# Reshaping a Minibinder Against a TNase-like Protein

A tryptophan, set in a helix with an asparagine one turn along, marked the site on our target, a TNase-like domain-containing protein from Hyphomicrobiales.

The target sequence: MRVEVVTSTTFRDVETKQLYRLYGVDACDANQTATFGKQTWPCGVVATAWLVNVTLNRWVACTPIRQTETLKLGRCATGEIPDLAAEMLKLGHAITLPSPEDRLIPTYAQLEKDARAAYRGIWASSFQMPWTFRQQASPPNKP

The starting minibinder, 64 residues long: MKKRYNFAGVPLDDNLSIESIKAMTEEEFEKFIEEQLELNKYSEEMIEIAKDLSSLHNRLQAQR

Co-folded model of the target and the binder:
């Protein structure tokens, strides 16, 4: 499918309008920042920009793991990136989710651990968990 | 604080948002990117961020 990125972890099939979310991960919300020393930086914009760059004009294939009528949670790939969520974890653009049903891919926890140990991306910063940030933020900025 | 992969410590303004990127003209965006590249001395991290932000700006322009 060709996709339109909606958030740092969600995108829509441009033909069917089906919404997809990357399984097992979360990332900074669109208006979210992280703190590095005395400086803040826009972790939501950066993560969203990455997802746009790697999916723009590329075919995306997803294998669903869980779904509702309106949302498919899946493992998604392009020809160049065999697992988009895994790559986000490696780069420190994303983190793993805490609930057991969201942790069915055990390699994701290891990728996060490696990124954290290497201080990649958000792991070099102080940041609020994206789900906590969204609970406090205005609803119009959430997908 | 140790130097880290690609964007922590890059002085992207915390006022940078999806909305502010969408609002930039092509000329304004190119000037913004060049300023960021110069401030970061064309580090590999900033070059990658610039490519990502350019893709986002292109997508946001297509939505207009």
């Amino acid at each position: 499918m060709r996709v339109e990125v909606v958030t740092s972890t969600t995108f829509r099939d441009v033909e069917t309008k089906q919404l997809y979310r990357l399984y097992g991960v979360d990332a900074c919300d669109a208006n979210q920042t992280a703190t590095f020393g005395k400086q803040t930086w826009p972790c939501g914009v950066v993560a969203t920009a990455w997802l746009v760059n790697v999916t723009l004009n590329r075919w995306v294939a997803c294998t669903p793991i869980r779904q509702t009528e309106t949302l498919k949670l899946g493992r998604c790939a392009t020809g160049e990136i065999p697992d988009l969520a895994a790559e986000m974890l490696k780069l420190g653009h994303a983190i793993t989710l805490p609930s057991p049903e969201d942790r069915l891919i055990p390699t994701y926890a290891q990728l996060e651990k490696d990124a954290r140990a290497a201080y990649r991306g958000i792991w070099a910063s102080s940041f609020q968990m994206p789900w906590t940030f969204r609970q406090q933020a205005s609803p119009p900025n959430k997908p | 604080m140790k130097k880290r992969y690609n964007f922590a410590g890059v002085p992207l303004d915390d006022n940078l948002s999806i909305e502010s990127i969408k609002a930039m003209t092509e000329e304004e965006f190119e000037k913004f990117i060049e300023e960021q590249l110069e401030l970061n001395k064309y580090s590999e991290e900033m070059i990658e961020i610039a490519k990502d932000l350019s893709s986002l700006h292109n997508r946001l322009q297509a939505q207009r």

The binder met the target mainly through a long N-terminal loop and its third helix. Each candidate was made from the best design so far, called the parent sequence, and every edit was on the binder. All structures and binding effects here were predicted, and none was measured.

## 1. Positions 8 and 12

With glutamine in place of Ala8 and isoleucine in place of Leu12, predicted affinity fell sharply. In the parent sequence, these loop residues rested on the target's Phe36 and Pro42, respectively. The candidate could not be placed reliably on the target, so neither edit could be singled out, and both were dropped.

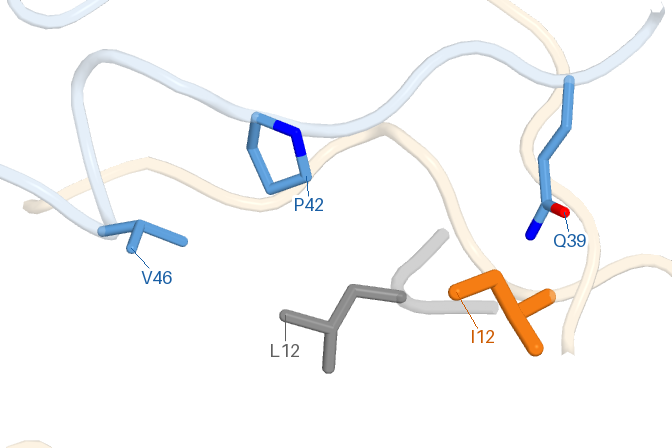
Isoleucine (orange) in place of Leu12 (gray), overlaid on the parent's pose beside target Gln39, Pro42 and Val46 (blue). Throughout, dashed lines are the polar contacts of just the one model drawn; a bond that most other predictions lack is treated as absent in the text.

## 2. Positions 4 and 17

A candidate with alanine in place of Arg4 and tryptophan in place of Ser17 greatly underperformed in silico. Arg4 had leaned on target Ala124, while Ser17 only grazed target Val45. Either the lost reach or the added bulk might have hurt, but no dependable pose emerged to tell. The starting design stayed.

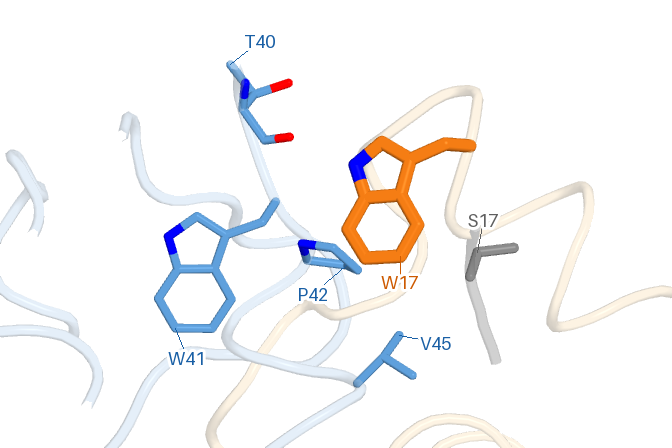
Tryptophan in place of Ser17, overlaid on the parent's pose near target Trp41, Pro42 and Val45.

## 3. Positions 51 and 52

Histidine in place of both Lys51 and Asp52 sent predicted affinity steeply down. Lys51 had hardly met the target, but Asp52 had nestled against target Ala49, Trp50 and Asn53, hydrogen-bonding to the asparagine. That made the aspartate the likelier loss, although the candidate's pose was uncertain. Neither edit was kept.

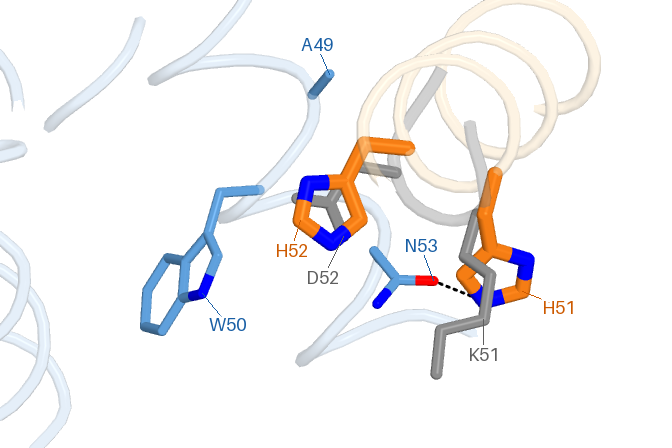
Histidine in place of Lys51 and Asp52, with target Ala49, Trp50 and Asn53.

## 4. Positions 4, 9 and 55

With tyrosine in place of Arg4, asparagine in place of Gly9 and alanine in place of Ser55, predicted affinity rose. Where the arginine had touched target Ala124, the tyrosine lay against target Lys90, Leu91 and Arg120. A neutral ring plausibly suited those long, partly greasy side chains better than another positive charge did.

The binder's Asn9 only brushed target Phe36, and its Ala55 stayed against target Asn53 without the serine's hydrogen bond. The credit could not be divided, and all three edits entered the parent sequence.

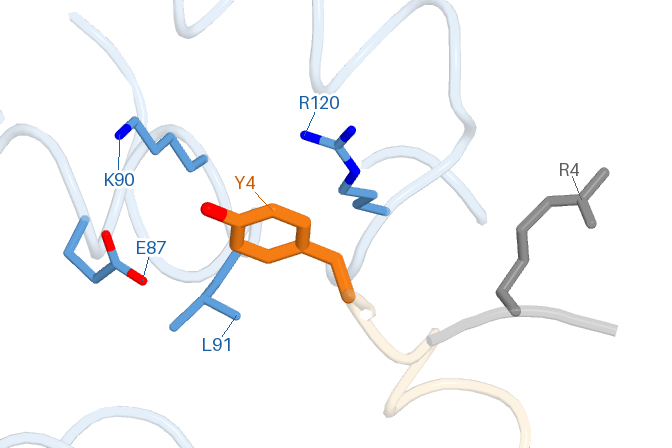
Tyrosine in place of Arg4 near target Lys90, Leu91 and Arg120, with the old binder overlaid on the new pose.

## 5. Positions 52 and 63

Tyrosine in place of both Asp52 and Gln63 underperformed the parent sequence in silico. Tyr52 kept the aspartate's neighbours but lost the hydrogen bond to target Asn53. Tyr63 settled against target Glu4, and binder Ile18 reached target Val45, yet the extra packing apparently did not compensate. The candidate was set aside.

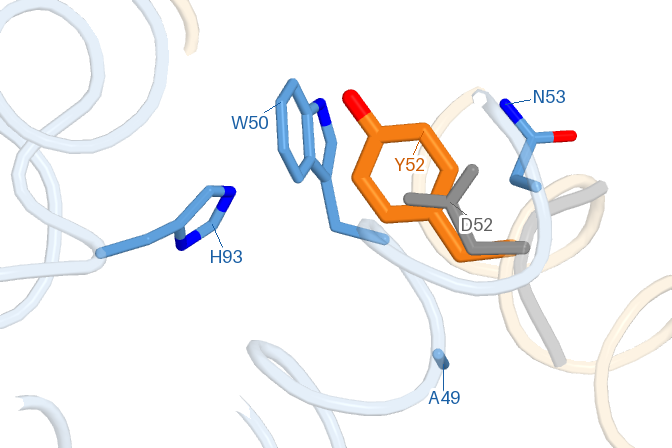
Tyrosine in place of Asp52, with target Ala49, Trp50, Asn53 and His93.

## 6. Positions 51 and 58

Glutamine in place of Lys51 and lysine in place of Asn58 together outperformed the parent sequence in silico. Position 51 still only skimmed target Asn53, while Lys58 came just within reach of target Leu56 and Asn57. Such faint contacts did not explain the gain. Both edits were carried forward.

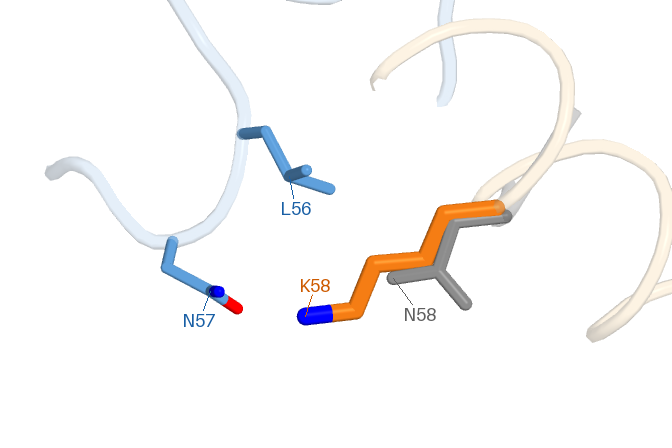
Lysine in place of Asn58, beside target Leu56 and Asn57.

## 7. Positions 7 and 52

Next came tryptophan in place of Phe7 and phenylalanine in place of Asp52, and predicted affinity fell a long way. Phe7 had sat against target Trp41 and Gly121, whereas the larger ring touched target Trp41, Val46 and His93. Phe52 packed where the aspartate had, but its side chain could not hydrogen-bond to target Asn53. Either edit might have been costly, and both were discarded.

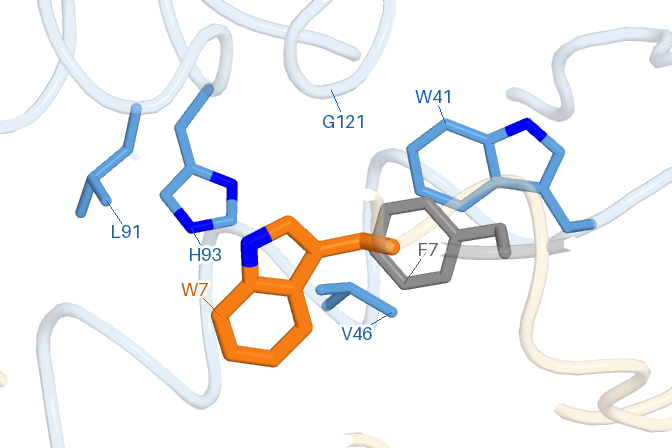
Tryptophan in place of Phe7 near target Trp41, Val46, His93 and Gly121, with the old binder overlaid on the new pose.

## 8. Position 59

With glutamine in place of Arg59 as the only edit, predicted affinity rose. The glutamine kept the arginine's contacts with target Glu4 and Val52, and it also reached target Val5, hydrogen-bonding to its backbone. The shorter, neutral amide seemed well matched to that strand.

Elsewhere, binder Ala8, Lys58 and Gln63 gained packing against target Trp41, Leu56 and Glu4, respectively, while binder Phe7 left target Gly121. This candidate became the parent sequence.

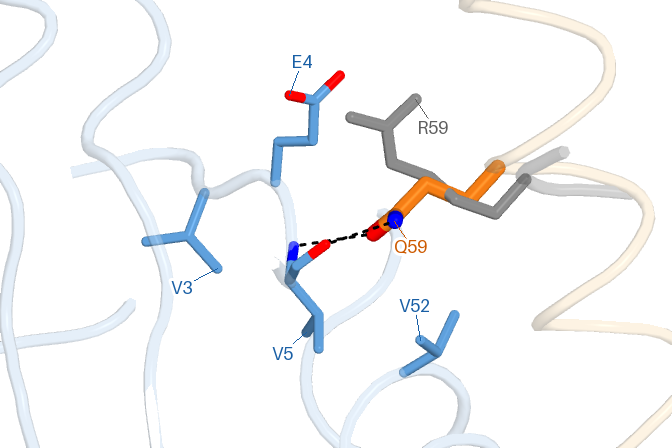
Glutamine in place of Arg59, with target Glu4, Val5 and Val52.

## 9. Positions 11 and 14

A candidate with lysine in place of Pro11 and proline in place of Asp14 outperformed in silico. Lys11 scarcely reached target Gln39, and Pro14 rested on target Thr40 without the aspartate's hydrogen bond.

Earlier in the loop, binder Tyr5 formed a backbone-to-backbone hydrogen bond with target Gly121, and binder Phe7 returned to that glycine, though binder Ala8 left target Trp41. Relocating the rigid proline may have helped seat the loop. Both edits were kept.

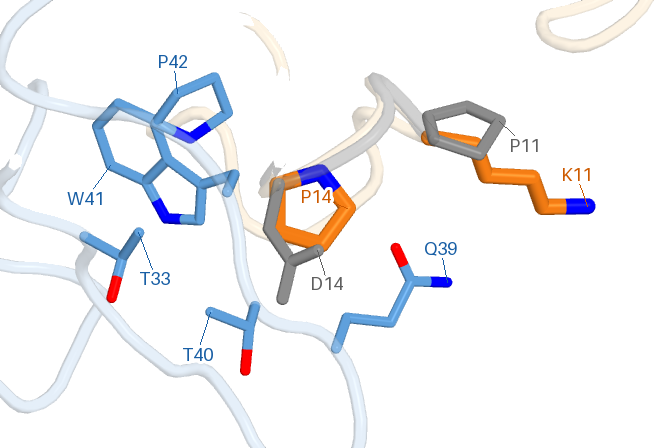
Lysine in place of Pro11 and proline in place of Asp14, near target Gln39, Thr40 and Pro42.

## 10. Positions 13, 52 and 63

With alanine in place of both Asp13 and Asp52, and threonine in place of Gln63, predicted affinity fell. Asp13 had little contact to lose, but the other edits removed hydrogen bonds to target Asn53 and Glu4, and Ala52 no longer reached target Trp50. The backbone bond to target Gly121 also went. New packing by binder Leu16 and Ile18 apparently could not offset this, and the parent sequence stood.

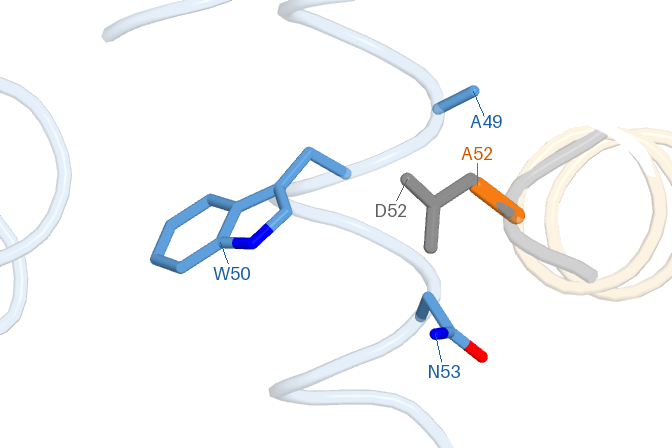
Alanine in place of Asp52, with target Ala49, Trp50 and Asn53.

## 11. Position 13

Tyrosine in place of Asp13, on its own, underperformed in silico. Both side chains merely grazed target Pro42, and binder Leu16 gained packing on that proline, so the contacts left the decline unexplained. The aspartate stayed.

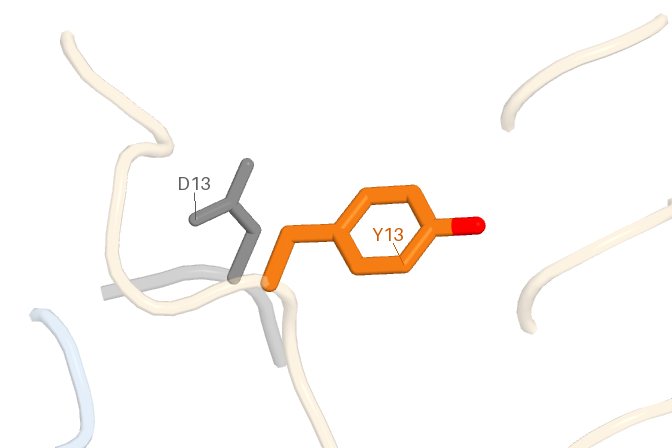
Tyrosine in place of Asp13, with no target residue near enough to draw.

## 12. Positions 18 and 55

Valine in place of Ile18 and lysine in place of Ala55 brought a large fall in predicted affinity. The shorter valine all but lost contact with target Thr48. Lys55 hydrogen-bonded to target Asn53 and reached target Leu56, but gave up the alanine's seat on target Val52. Close nonpolar fit may have mattered more than the added bond. Neither edit was retained.

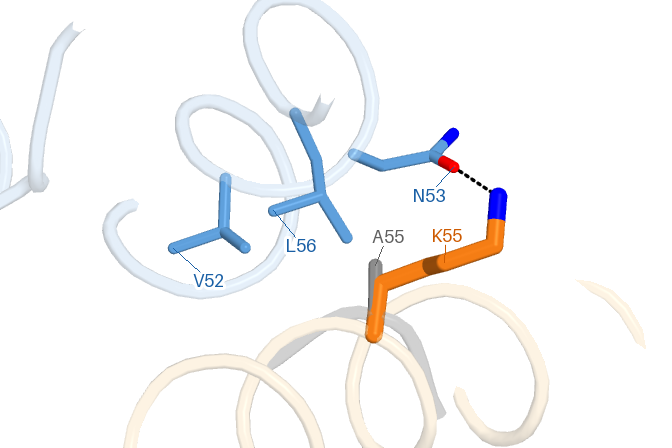
Lysine in place of Ala55, beside target Val52, Asn53 and Leu56.

## 13. Positions 4, 55 and 56

This candidate carried alanine in place of Tyr4, leucine in place of Ala55 and methionine in place of the binder's Leu56, and it underperformed heavily in silico. Without its ring, position 4 lost target Lys90 and Leu91. Leu55, like the lysine before it, traded target Val52 for target Leu56, while Met56 spread across target Thr48, Ala49 and Val52.

Binder Tyr5 also lost its backbone bond, and binder Asp52 and Lys58 slipped off target Trp50 and Leu56, respectively. With losses so scattered, no single edit could be blamed, and all were dropped.

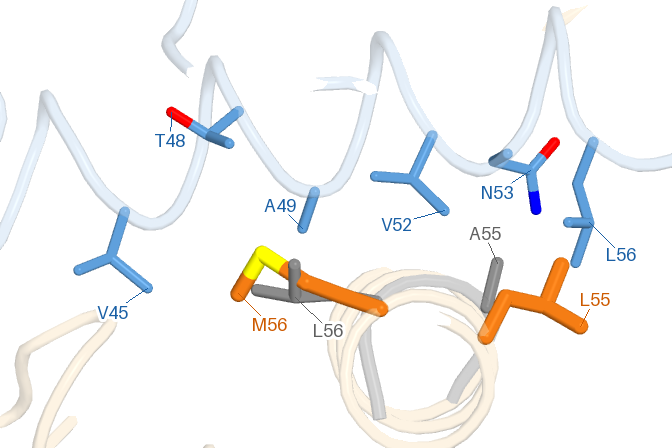
Leucine in place of Ala55 and methionine in place of binder Leu56, near target Thr48, Ala49, Val52 and Asn53.

## 14. Positions 8, 17 and 19

With methionine in place of Ala8, leucine in place of Ser17 and asparagine in place of Glu19, predicted affinity fell. Leu17 found target Pro42 and Val45, but Met8 lost target Phe36 and Asn19 made no lasting contact. The binder shifted, gaining packing through Phe7 and Ile18 while its Tyr4 left target Lys90, Leu91 and Arg120. That seemed a poor trade, and the parent sequence remained.

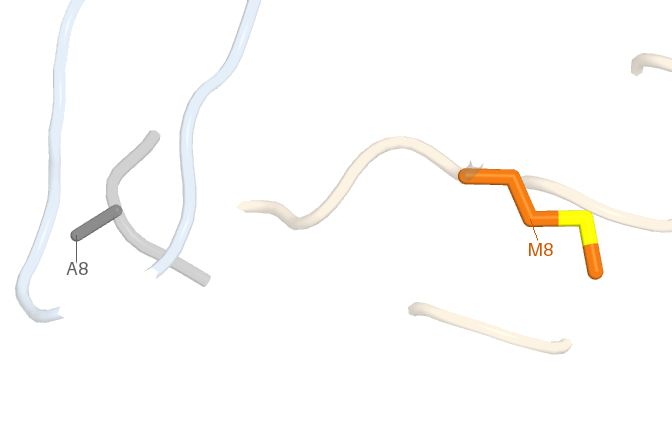
Methionine in place of Ala8, with the old binder overlaid on the new pose and no target residue near enough to draw.

## 15. Positions 14 and 52

Alanine in place of Pro14 and lysine in place of Asp52 underperformed in silico by a wide margin. Ala14 kept only a light touch on target Thr40 and may have loosened the loop. Lys52 held the aspartate's packing partners, but reversed the charge and lacked the hydrogen bond to target Asn53. Neither edit was adopted.

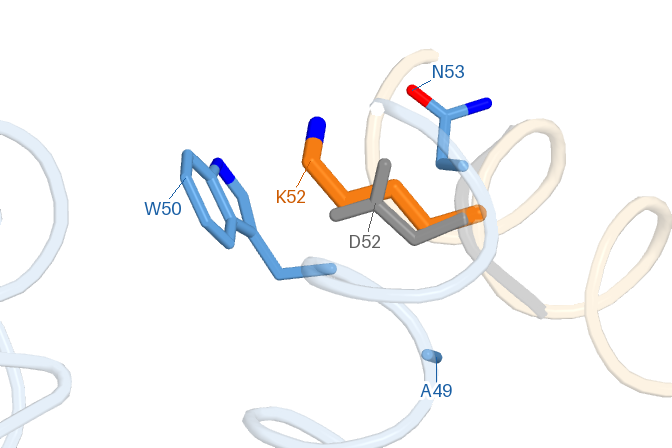
Lysine in place of Asp52, with target Ala49, Trp50 and Asn53.

## 16. Positions 5 and 7

Given leucine in place of Tyr5 and tyrosine in place of Phe7, the binder's predicted affinity fell. Tyr7 kept the phenylalanine's contacts, added target Val46 and hydrogen-bonded to target His93. Leu5, however, lost the backbone bond to target Gly121, which perhaps outweighed those additions. The parent sequence was unchanged.

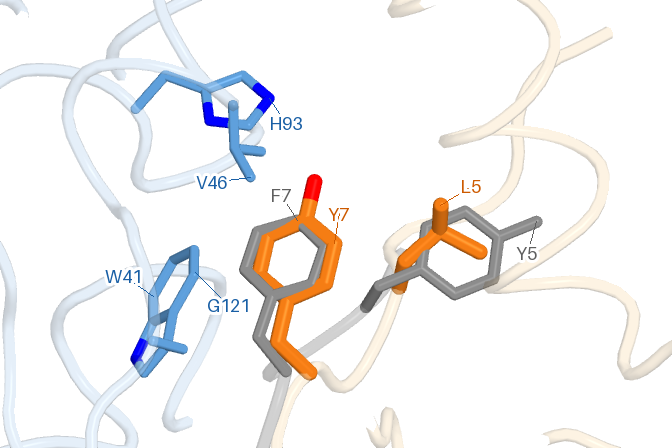
Leucine in place of Tyr5 and tyrosine in place of Phe7, with target Trp41, Val46, His93 and Gly121.

## What the predictions favored

The best design overall was candidate 9, which far outperformed the start in silico and had a confidently predicted interface.

Its sequence: MKKYYNFANVKLDPNLSIESIKAMTEEEFEKFIEEQLELNKYSEEMIEIAQDLSALHKQLQAQR

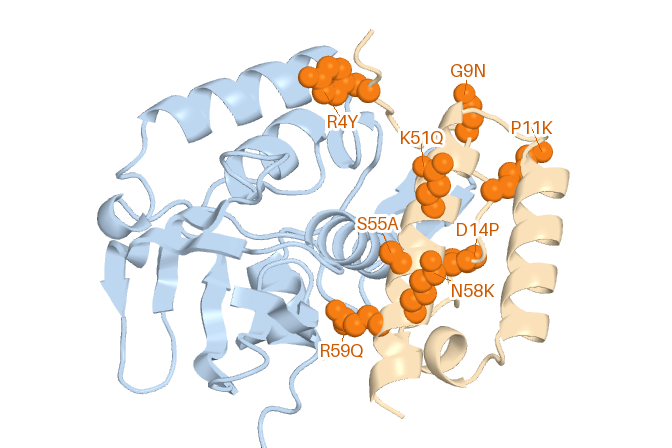
The final complex, with the target in pale blue, the binder in pale orange and side chains that differ from the start as orange spheres.

On the binder's third helix, the predictions favored aspartate at 52, lying against target Trp50 and hydrogen-bonded to target Asn53. Every candidate that replaced it underperformed, though each carried other edits. Glutamine at 59, bonded to the backbone of target Val5, was the only gain traced to a single edit. Around these sat a small alanine at 55, a leucine at 56 on target Ala49, and a glutamine at 63 bonded to target Glu4.

In the binder's loop, the predictions favored tyrosine at 4 against target Lys90, Leu91 and Arg120, a backbone bond from Tyr5 to target Gly121, and phenylalanine at 7 beside target Trp41 and His93. Binder Ala8, Leu12 and Pro14 supplied nonpolar contacts along the target's strands, and binder Ile18 covered target Thr48.

The things to avoid, inferred mostly from combined edits, were bulk at binder positions 8, 17 and 55, alanine at 4, tyrosine at 13 and the loss of Asp52. Extra contacts did not raise predicted affinity when the hydrogen bond to target Asn53 or Gly121 was lost along the way.